# A nanobody interface with an HPr family protein

The target was an HPr family phosphocarrier protein from Sediminispirochaeta, or possibly one domain of it. The binding site spanned helical surfaces, adjoining loops and nearby strands, mixing hydrophobic patches with charged side chains and exposed backbone.

Target sequence: MVERTAAIKNRAGIHVRPSGVIIGALNELPVDVRAESDGYEVELNSVMALLSLGLVAGDRVKLKIEGSEAQKYADQIVELFERRYDFPPKENTPQKE

Starting nanobody: QVKLQESGGGLVQPGESLTLSCAVSVRDFSKYILGWYRQAPGKQREMVASIFPDGRTKYLDSVKGRFTVSRDNTKNTVKLQMNSLKPEDTAIYYCNADLVSGSNIYEYWGQGTQVTVSS

Backbone model:
Amino acid sequence: MVERTAAIKNRAGIHVRPSGVIIGALNELPVDVRAESDGYEVELNSVMALLSLGLVAGDRVKLKIEGSEAQKYADQIVELFERRYDFPPKENTPQKE
Amino acid sequence: QVKLQESGGGLVQPGESLTLSCAVSVRDFSKYILGWYRQAPGKQREMVASIFPDGRTKYLDSVKGRFTVSRDNTKNTVKLQMNSLKPEDTAIYYCNADLVSGSNIYEYWGQGTQVTVSS
């Protein structure tokens, strides 16, 4: 198990769109990641799980990375959390029935 | 049709208070993560406060102790109490509602309400 700390730099925090990018990237890696911030810990296995951390700009998140190649991917995973995701606001979409 | 309508913005002096409110017309409101974001001229939109389905809250460090987010699941509203306002809090404030259910992503934004704190 490899531990790393990431500092959130995206001004809008890790909201739904950055969460989708991060989870999509993690799903391609041979690792299991747990994240903890402010005493709240989740397994990063879904976009909603990552969203539930409520990471705002300036937050630090502790990443617990497991797998035989955890060390190999650790810096890449930190970069995913520290990246600036300058997504413009979207127009609302209809709620599905 | 989903609608998020903010209200309660205005012009105030430093140290004064405002309460923002947002009416959110979604199904399953109690399952949404609700948030307040702000955007000042020439700056990127930033997350200010979030309130989760279980009642947990998160705040930007610069507003902790001054701002309080709350939700009313019976009225489908989220509020932001803003105390001890400072000129740097001047921005358009946006209400946000997020839910991810399976492969479905529900992301909704209000039109924004202006908060101006005189310098």
């Amino acid at each position: 198990m490899v531990e790393r700390t990431a500092a959130i730099k995206n001004r809008a925090g890790i909201h739904v769109r950055p969460s989708g990018v991060i989870i999509g990237a993690l799903n391609e890696l041979p690792v299991d990641v747990r994240a903890e911030s402010d005493g709240y810990e989740v397994e990063l296995n879904s976009v909603m799980a990552l969203l539930s951390l409520g990471l705002v700009a300036g937050d630090r998140v502790k990443l617990k990375i497991e797998g035989s190649e955890a060390q190999k991917y650790a810096d890449q995973i930190v970069e995913l959390f520290e990246r600036r995701y300058d997504f413009p606001p979207k127009e609302n979409t209809p709620q599905k029935e | 049709q989903v609608k998020l309508q903010e209200s309660g913005g205005g012009l105030v002096q430093p140290g004064e208070s405002l309460t923002l409110s947002c009416a959110v017309s979604v199904r399953d409101f109690s399952k949404y993560i609700l948030g307040w974001y702000r955007q000042a001229p020439g700056k990127q939109r930033e997350m200010v406060a979030s309130i989760f389905p279980d009642g947990r809250t998160k705040y930007l460090d610069s507003v902790k102790g001054r701002f309080t987010v709350s939700r009313d699941n019976t009225k489908n509203t989220v509020k932001l109490q803003m105390n001890s306002l400072k000129p740097e809090d001047t921005a358009i404030y946006y209400c946000n509602a997020d839910l991810v259910s399976g492969s479905n992503i529900y992301e909704y934004w209000g039109q924004g309400t202006q908060v101006t704190v005189s310098s």

All structures and binding outcomes here were computed, and none was measured experimentally. Residues are numbered sequentially along each chain, without an antibody numbering scheme. Every mutation was in the 119-residue nanobody, whose variable loops are CDR1, CDR2 and CDR3. Each trial was built on, and compared with, the best design so far, called the baseline.

## CDR2 and the target's Ser52

Trial 1 introduced Phe52Asn in CDR2 and came out ahead in the prediction. The phenylalanine had rested against target Ser52 and Gly54. Asparagine kept touching the serine and hydrogen-bonded to its backbone, while binder Ile33 reached the same residue and binder Lys58 bonded to target Ser37. A smaller side chain may have let the surrounding surface fit more closely. This variant became the baseline.

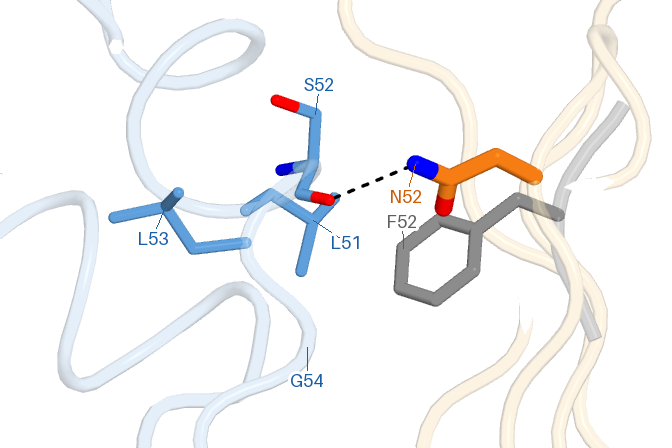
Phe52Asn is shown near target Leu51, Ser52, Leu53 and Gly54, with the old side chain gray, the new one orange and the target's residues blue. These views use one predicted model apiece and draw its polar contacts as dashes; the text goes by what most predictions agree on, which may be fewer bonds.

In trial 2, the CDR2 mutation Arg56Thr came out behind in the prediction. Arginine had lain against target Tyr40 and donated hydrogen bonds to the backbone of target Ser52 and Leu53. Threonine kept only the tyrosine contact, probably because it was too short to bridge the two regions.

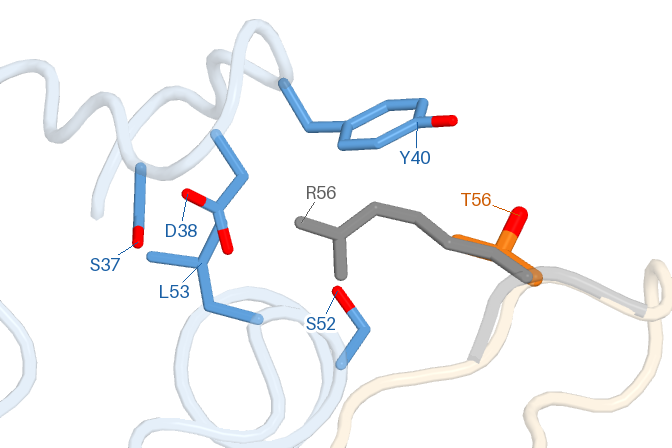
Arg56Thr is shown with target Asp38, Tyr40, Ser52 and Leu53.

Trial 3 paired Asn52Leu with Leu99Ser in CDR3, and the prediction put it behind. Leucine still touched target Ser52 but could not form the side-chain hydrogen bond, and the neighboring contacts gained in trial 1 disappeared. Serine gave up the hydrophobic contact between binder Leu99 and target Met48. Either mutation could have been responsible.

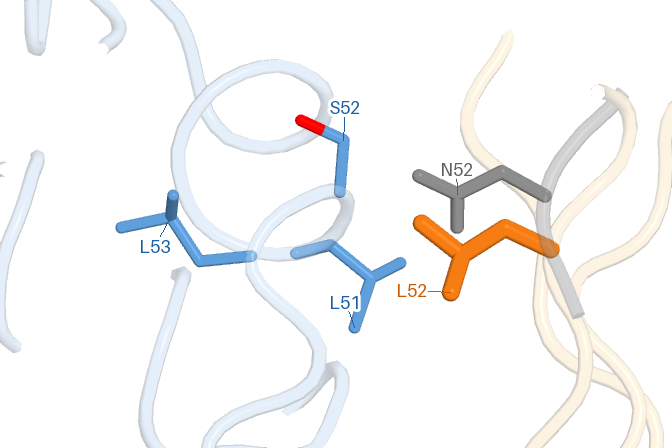
Asn52Leu is shown beside target Leu51, Ser52 and Leu53.

## CDR3 and the target's helices

Trial 4 tested Asp98Gln in CDR3, which came out level with the baseline in the prediction. Aspartate had touched target Val16. The longer, neutral glutamine also bonded to that residue's backbone and reached target Leu51. These additions brought no clear advantage, and the mutation was not kept.

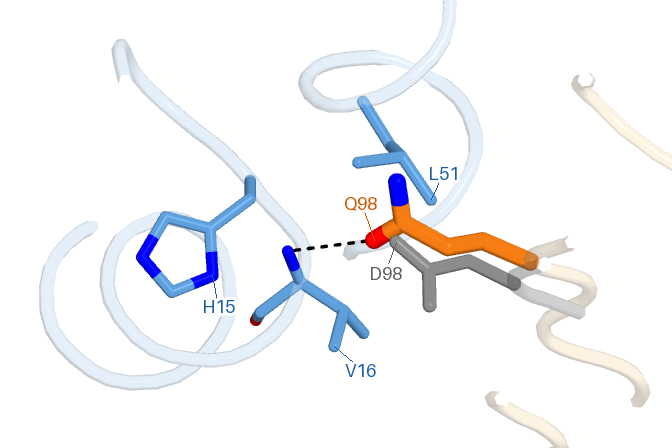
Asp98Gln is shown with target His15, Val16 and Leu51.

With Asp98Gly/Leu99His, trial 5 fell far behind in the prediction. Glycine scarcely reached target Val16, and histidine only brushed Val16 and Met48, where leucine had sat against the methionine. Removing one side chain and making its neighbor more polar probably left this hydrophobic patch poorly covered. Glycine may also have loosened the loop.

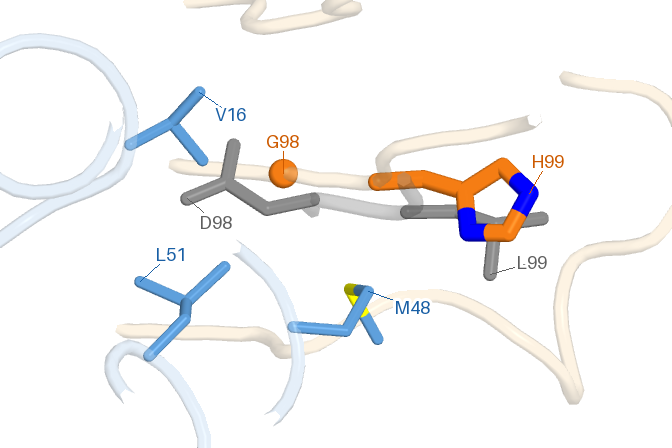
Asp98Gly/Leu99His is shown near target Val16, Met48 and Leu51.

Trial 6 combined Ile33Val/Tyr59Phe/Asp98Gln, one mutation in each CDR, and came out ahead in the prediction. Valine retained isoleucine's contact with target Leu51 but let go of Met48 and Ser52. Phenylalanine, like tyrosine, only grazed target Val56. Glutamine repeated its trial 4 contacts and added target His15.

Elsewhere, binder Ser50 gained a hydrogen bond to the backbone of target Gly54, while binder Arg56 lost its bond to target Ser52. Since Asp98Gln alone had made little difference, the gain presumably needed at least one of its companions. All three entered the baseline.

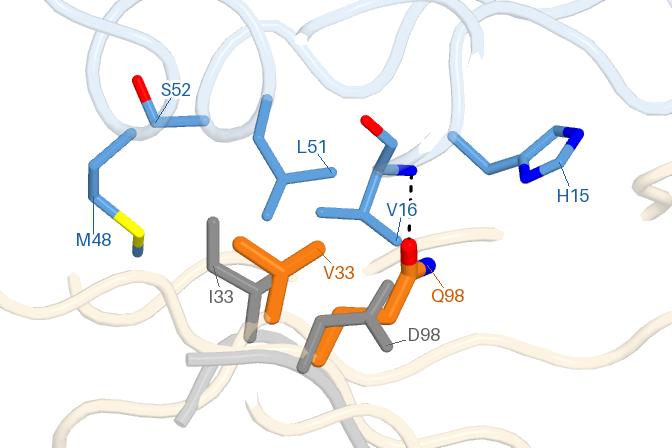
Asp98Gln and Ile33Val are shown with target His15, Val16, Met48, Leu51 and Ser52.

## The surface from the target's Leu51 to Gly54

Trial 7, Val33Ala/Asn52Asp/Asp54Arg, came out far behind in the prediction. No reliable binding arrangement emerged, so the new contacts could not be read. Alanine shortened the side chain that had met target Leu51, and aspartate could not normally donate asparagine's hydrogen bond to the target backbone. The third mutation reversed a CDR2 charge at the margin of target Tyr40. Their effects could not be separated.

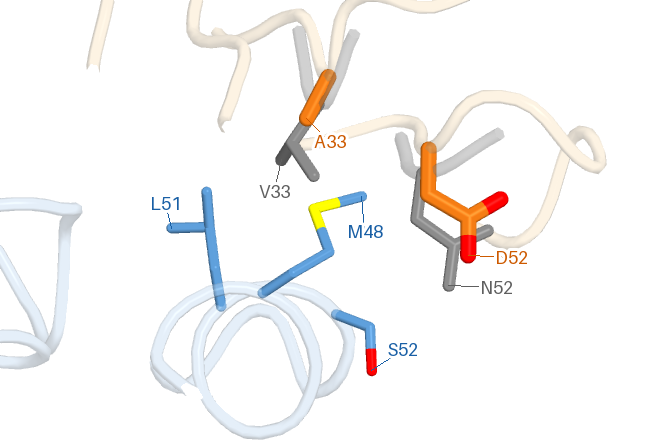
Val33Ala and Asn52Asp are shown near target Met48, Leu51 and Ser52.

Trial 8 placed Ser50Thr/Phe59Ile in CDR2 and also finished far behind in the prediction. Threonine lost serine's hydrogen bond to the backbone of target Gly54, perhaps because its extra methyl group turned the hydroxyl away. Isoleucine stayed as distant a neighbor of target Val56 as phenylalanine had been. These small contact changes did not fully explain so large a setback.

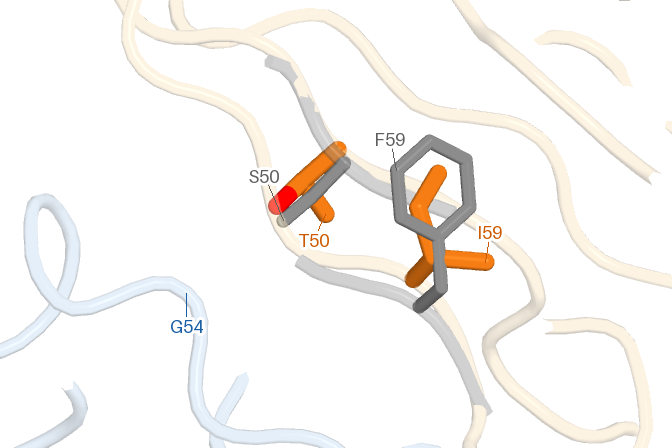
Ser50Thr/Phe59Ile is shown with target Gly54.

The prediction placed trial 9, Ser50Arg/Asp54Gly/Leu99Asn, behind the baseline. Arginine touched target Leu51 and Gly54, exchanging serine's bond to the Gly54 backbone for one to the Leu51 backbone. Glycine lost a marginal contact with target Tyr40, and asparagine largely withdrew from target Met48. The nanobody shifted, possibly to accommodate the long arginine, and its Lys58 lost the bond to target Ser37.

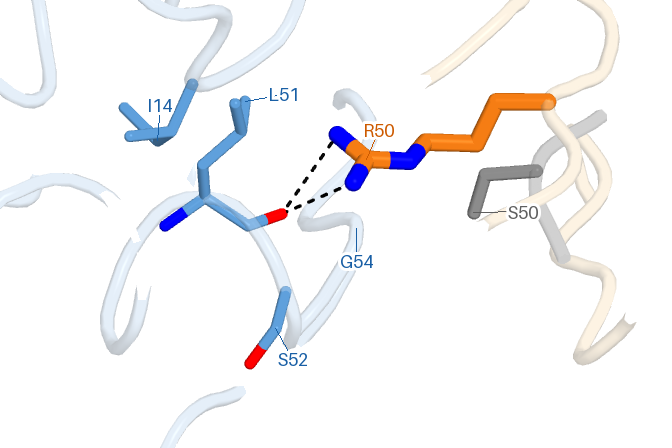
Ser50Arg is shown among target Ile14, Leu51, Ser52 and Gly54.

## CDR2 and the target's Asp38 and Asp59

Trial 10 introduced Lys31Ile/Lys58Arg/Leu99Val and drew level in the prediction. In CDR1, position 31 hardly touched target Met48 with either side chain. In CDR2, Lys58 had formed salt bridges with target Asp38 and Asp59 and a hydrogen bond with Ser37. Arginine preserved these and added a bond to the backbone of target Leu53.

However, valine lost leucine's close contact with target Met48, binder Ser50 lost its hydrogen bond, and binder Asp61 approached the like-charged target Asp59. Gains and losses may have canceled, and the baseline stayed unchanged.

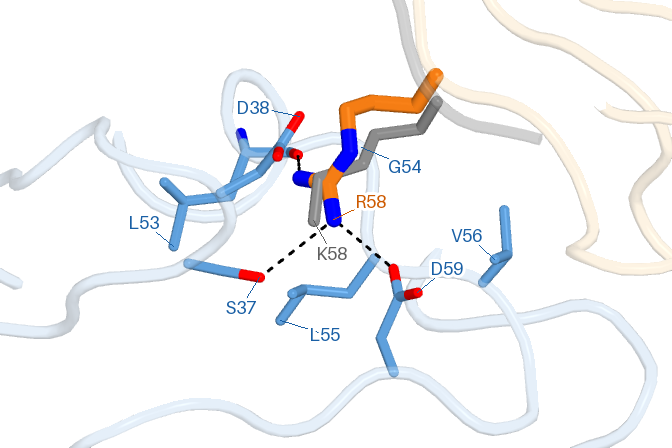
Lys58Arg is shown with target Ser37, Asp38, Leu53 and Asp59.

In trial 11, Asp54Thr/Lys58Ser/Ile105Leu came out far behind in the prediction. The complex had no dependable arrangement. Binder Asp54 had been peripheral, and the CDR3 mutation exchanged similar hydrophobic residues beside target Val16. The likeliest cause was therefore the loss of lysine's charge and reach toward the target's aspartates, although this was not tested alone.

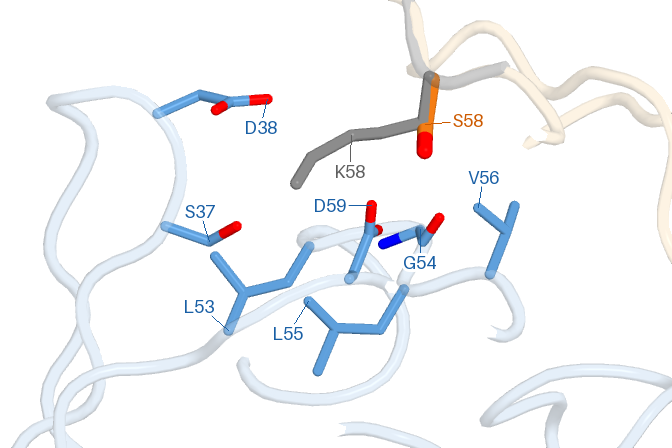
Lys58Ser, laid onto the earlier design's pose, is shown near target Ser37, Asp38 and Asp59.

Trial 12 joined Asn52Val/Lys58Arg and moved ahead in the prediction. Valine rested against target Ser52 without asparagine's hydrogen bond, which was evidently dispensable in this setting. Arginine kept the salt bridges and the bond to target Ser37, bonded to the Leu53 backbone, and lay along target Gly54, Leu55 and Val56.

Binder Arg56 regained its bond to target Ser52, and framework Leu60 met target Ala57. A compact valine and arginine's broad, hydrogen-donating tip may together have seated CDR2 better. Both mutations were carried into the baseline.

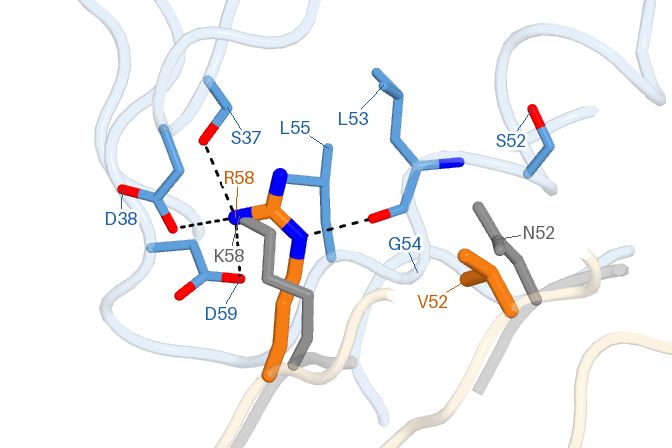
Lys58Arg and Asn52Val are shown with target Ser37, Asp38, Ser52, Leu53 and Asp59.

Arg58Ser/Phe59Trp, in trial 13, landed far behind in the prediction. Serine lost arginine's salt bridges and hydrogen bonds, merely skimming the target loop from Gly54 to Val56. Tryptophan made firmer contact with target Val56 than phenylalanine had, but the nanobody bound in a different orientation. Added bulk apparently could not replace the charged anchor.

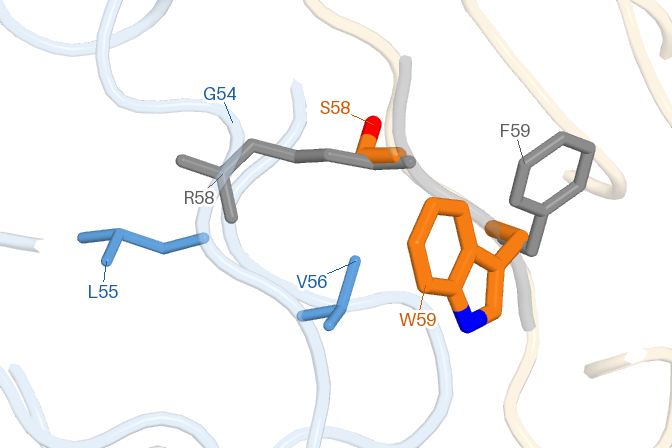
Arg58Ser/Phe59Trp is shown near target Gly54, Leu55 and Val56, with the old binder laid onto the new pose.

Trial 14 made Lys31Tyr/Arg56Phe, which came out far behind in the prediction. Position 31 remained on the fringe of target Met48. Phenylalanine lay against target Tyr40 and Asp38 but lost arginine's bond to the Ser52 backbone. An uncharged ring beside an aspartate was a plausible liability, though a contribution from the new tyrosine could not be excluded.

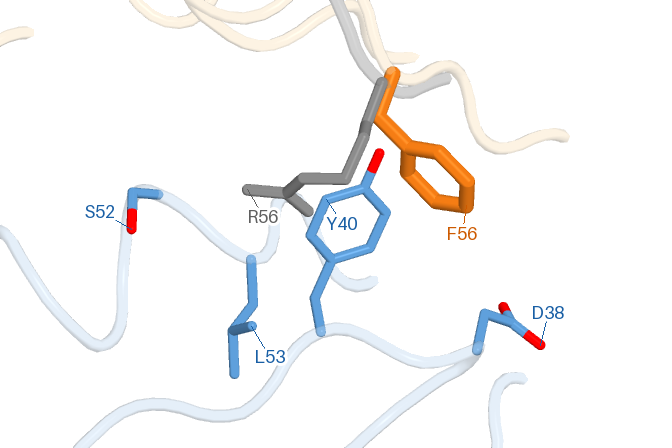
Arg56Phe is shown with target Asp38, Tyr40, Ser52 and Leu53.

For trial 15, Ser50Asn/Val52Pro, the prediction left the variant behind. Asparagine touched target Gly54 without serine's backbone hydrogen bond. Proline kept valine's contact with target Ser52 but may have constrained CDR2. Binder Leu60 also parted from target Ala57, and binder Asp61 moved close to target Asp59, where the charges would be expected to repel.

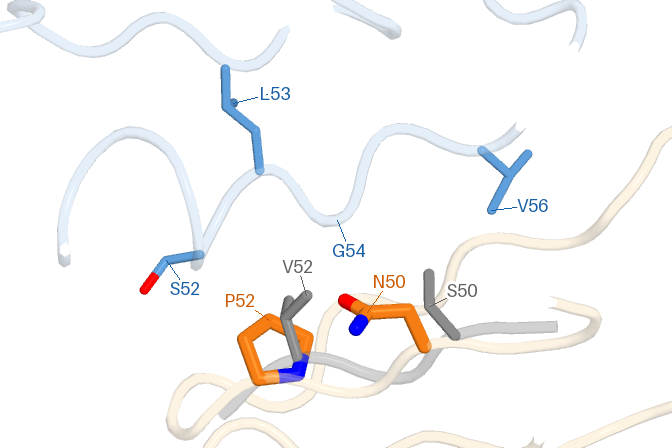
Ser50Asn/Val52Pro is shown beside target Ser52, Leu53, Gly54 and Val56.

## The CDR3 and CDR2 sides of the site

Trial 16 tested Glu107Phe in CDR3 and came out about even in the prediction. Glutamate had touched target Val16, and the aromatic ring covered His15 as well. Tolerance of such different side chains suggested that this position needed no negative charge. The baseline kept glutamate.

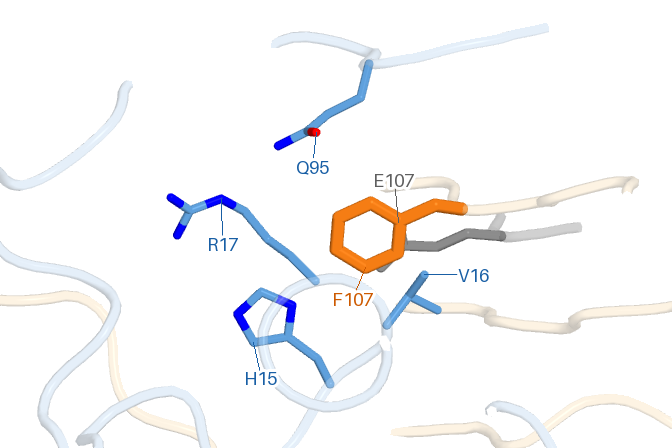
Glu107Phe is shown with target His15, Val16 and Arg17.

Trial 17, Arg58Pro/Val100Asn/Glu107Asp, dropped far behind in the prediction. Of arginine's contacts, proline retained only target Gly54, and binder Ser50 lost its hold on that residue. In CDR3, asparagine still met target Val47 and Met48, although its polar amide was a less natural partner for them than valine. Aspartate gained a salt bridge with target Arg17, which apparently could not offset the losses.

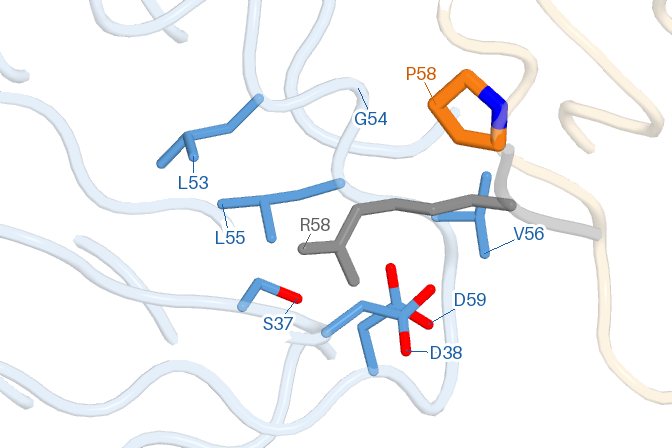
Arg58Pro is shown near target Ser37, Asp38, Gly54 and Asp59.

In trial 18, Arg56Tyr came out behind in the prediction. Tyrosine hydrogen-bonded to target Asp38 but abandoned arginine's contacts with Tyr40 and the Ser52 backbone. Threonine and phenylalanine had also missed that backbone, suggesting that the position suited a long, flexible hydrogen-bond donor, perhaps helped by a positive charge.

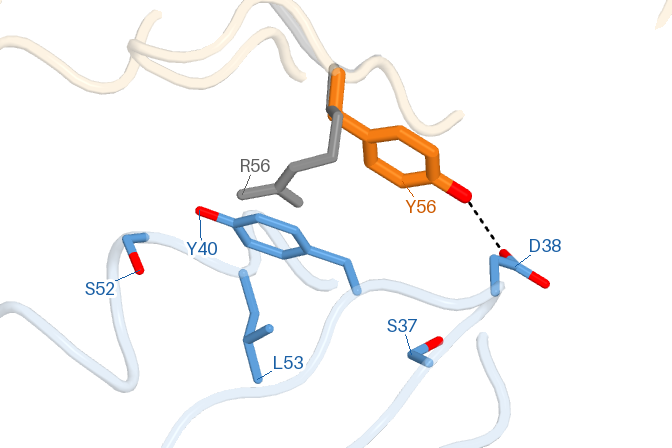
Arg56Tyr is shown with target Ser37, Asp38, Tyr40 and Ser52.

Trial 19 combined Arg58Phe/Gln98Arg and ended far behind in the prediction. No trustworthy arrangement was found. Phenylalanine removed the charge facing target Asp38 and Asp59, while the new arginine put a bulky cation where glutamine had fitted against target His15, Val16 and Leu51. Either could have disrupted the interface.

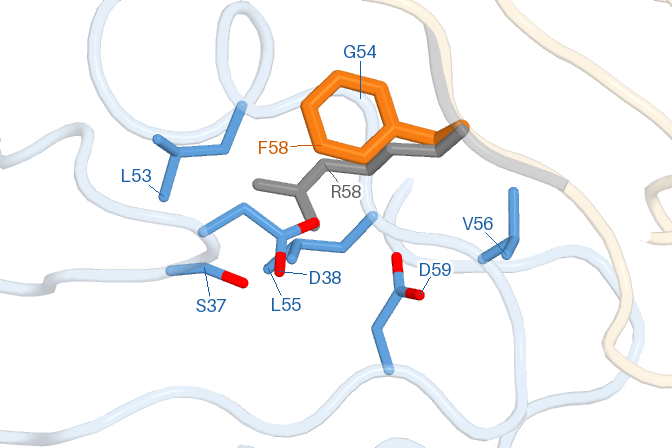
Arg58Phe, laid onto the earlier design's pose, is shown near target Ser37, Asp38, Leu53 and Asp59.

## The whole interface

The best design was that of trial 12, which differed from the start by Ile33Val/Phe52Val/Lys58Arg/Tyr59Phe/Asp98Gln. It came out far ahead of the starting nanobody in the prediction, with a confidently modelled interface.

Final nanobody: QVKLQESGGGLVQPGESLTLSCAVSVRDFSKYVLGWYRQAPGKQREMVASIVPDGRTRFLDSVKGRFTVSRDNTKNTVKLQMNSLKPEDTAIYYCNAQLVSGSNIYEYWGQGTQVTVSS

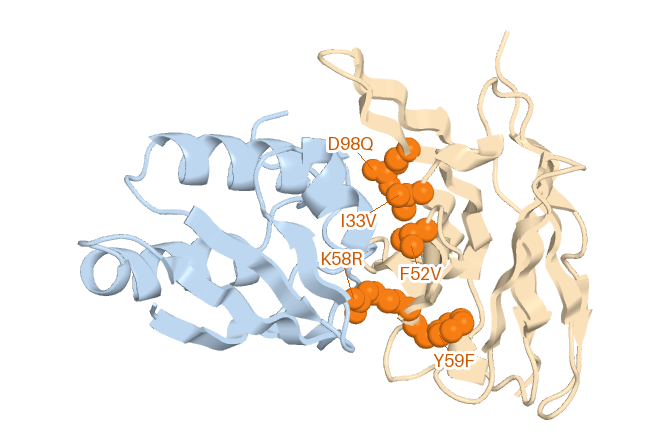
The whole final complex is shown with the target pale blue, the binder pale orange and the side chains that differ from the start as orange spheres.

The predictions favored a long, positive side chain at binder position 58, facing target Asp38 and Asp59. Arginine served in the best design, and every variant without a charge there fell far behind, although each carried other mutations. Binder Arg56, spanning target Tyr40 and the Ser52 backbone, was preferred to shorter or aromatic replacements. Nearby, compact residues were favored: serine at binder position 50 to bond with the target Gly54 backbone, and valine or asparagine at position 52.

On the target's helices, the favored design placed hydrophobic Val33 against Leu51, Leu99 and Val100 against the Val47 and Met48 patch, and Ile105 against Val16, with Gln98 bonding to the Val16 backbone. Its framework also contributed, through a salt bridge from Glu46 and a backbone hydrogen bond from Met47 to target Arg11, though neither position was varied. Binder position 107 appeared permissive.

The predictions argued against removing the positive charges at binder positions 56 and 58 and, less directly, against enlarging Ser50 or making Leu99 polar. Extra contacts alone did not reliably help, especially when these interactions were given up to obtain them.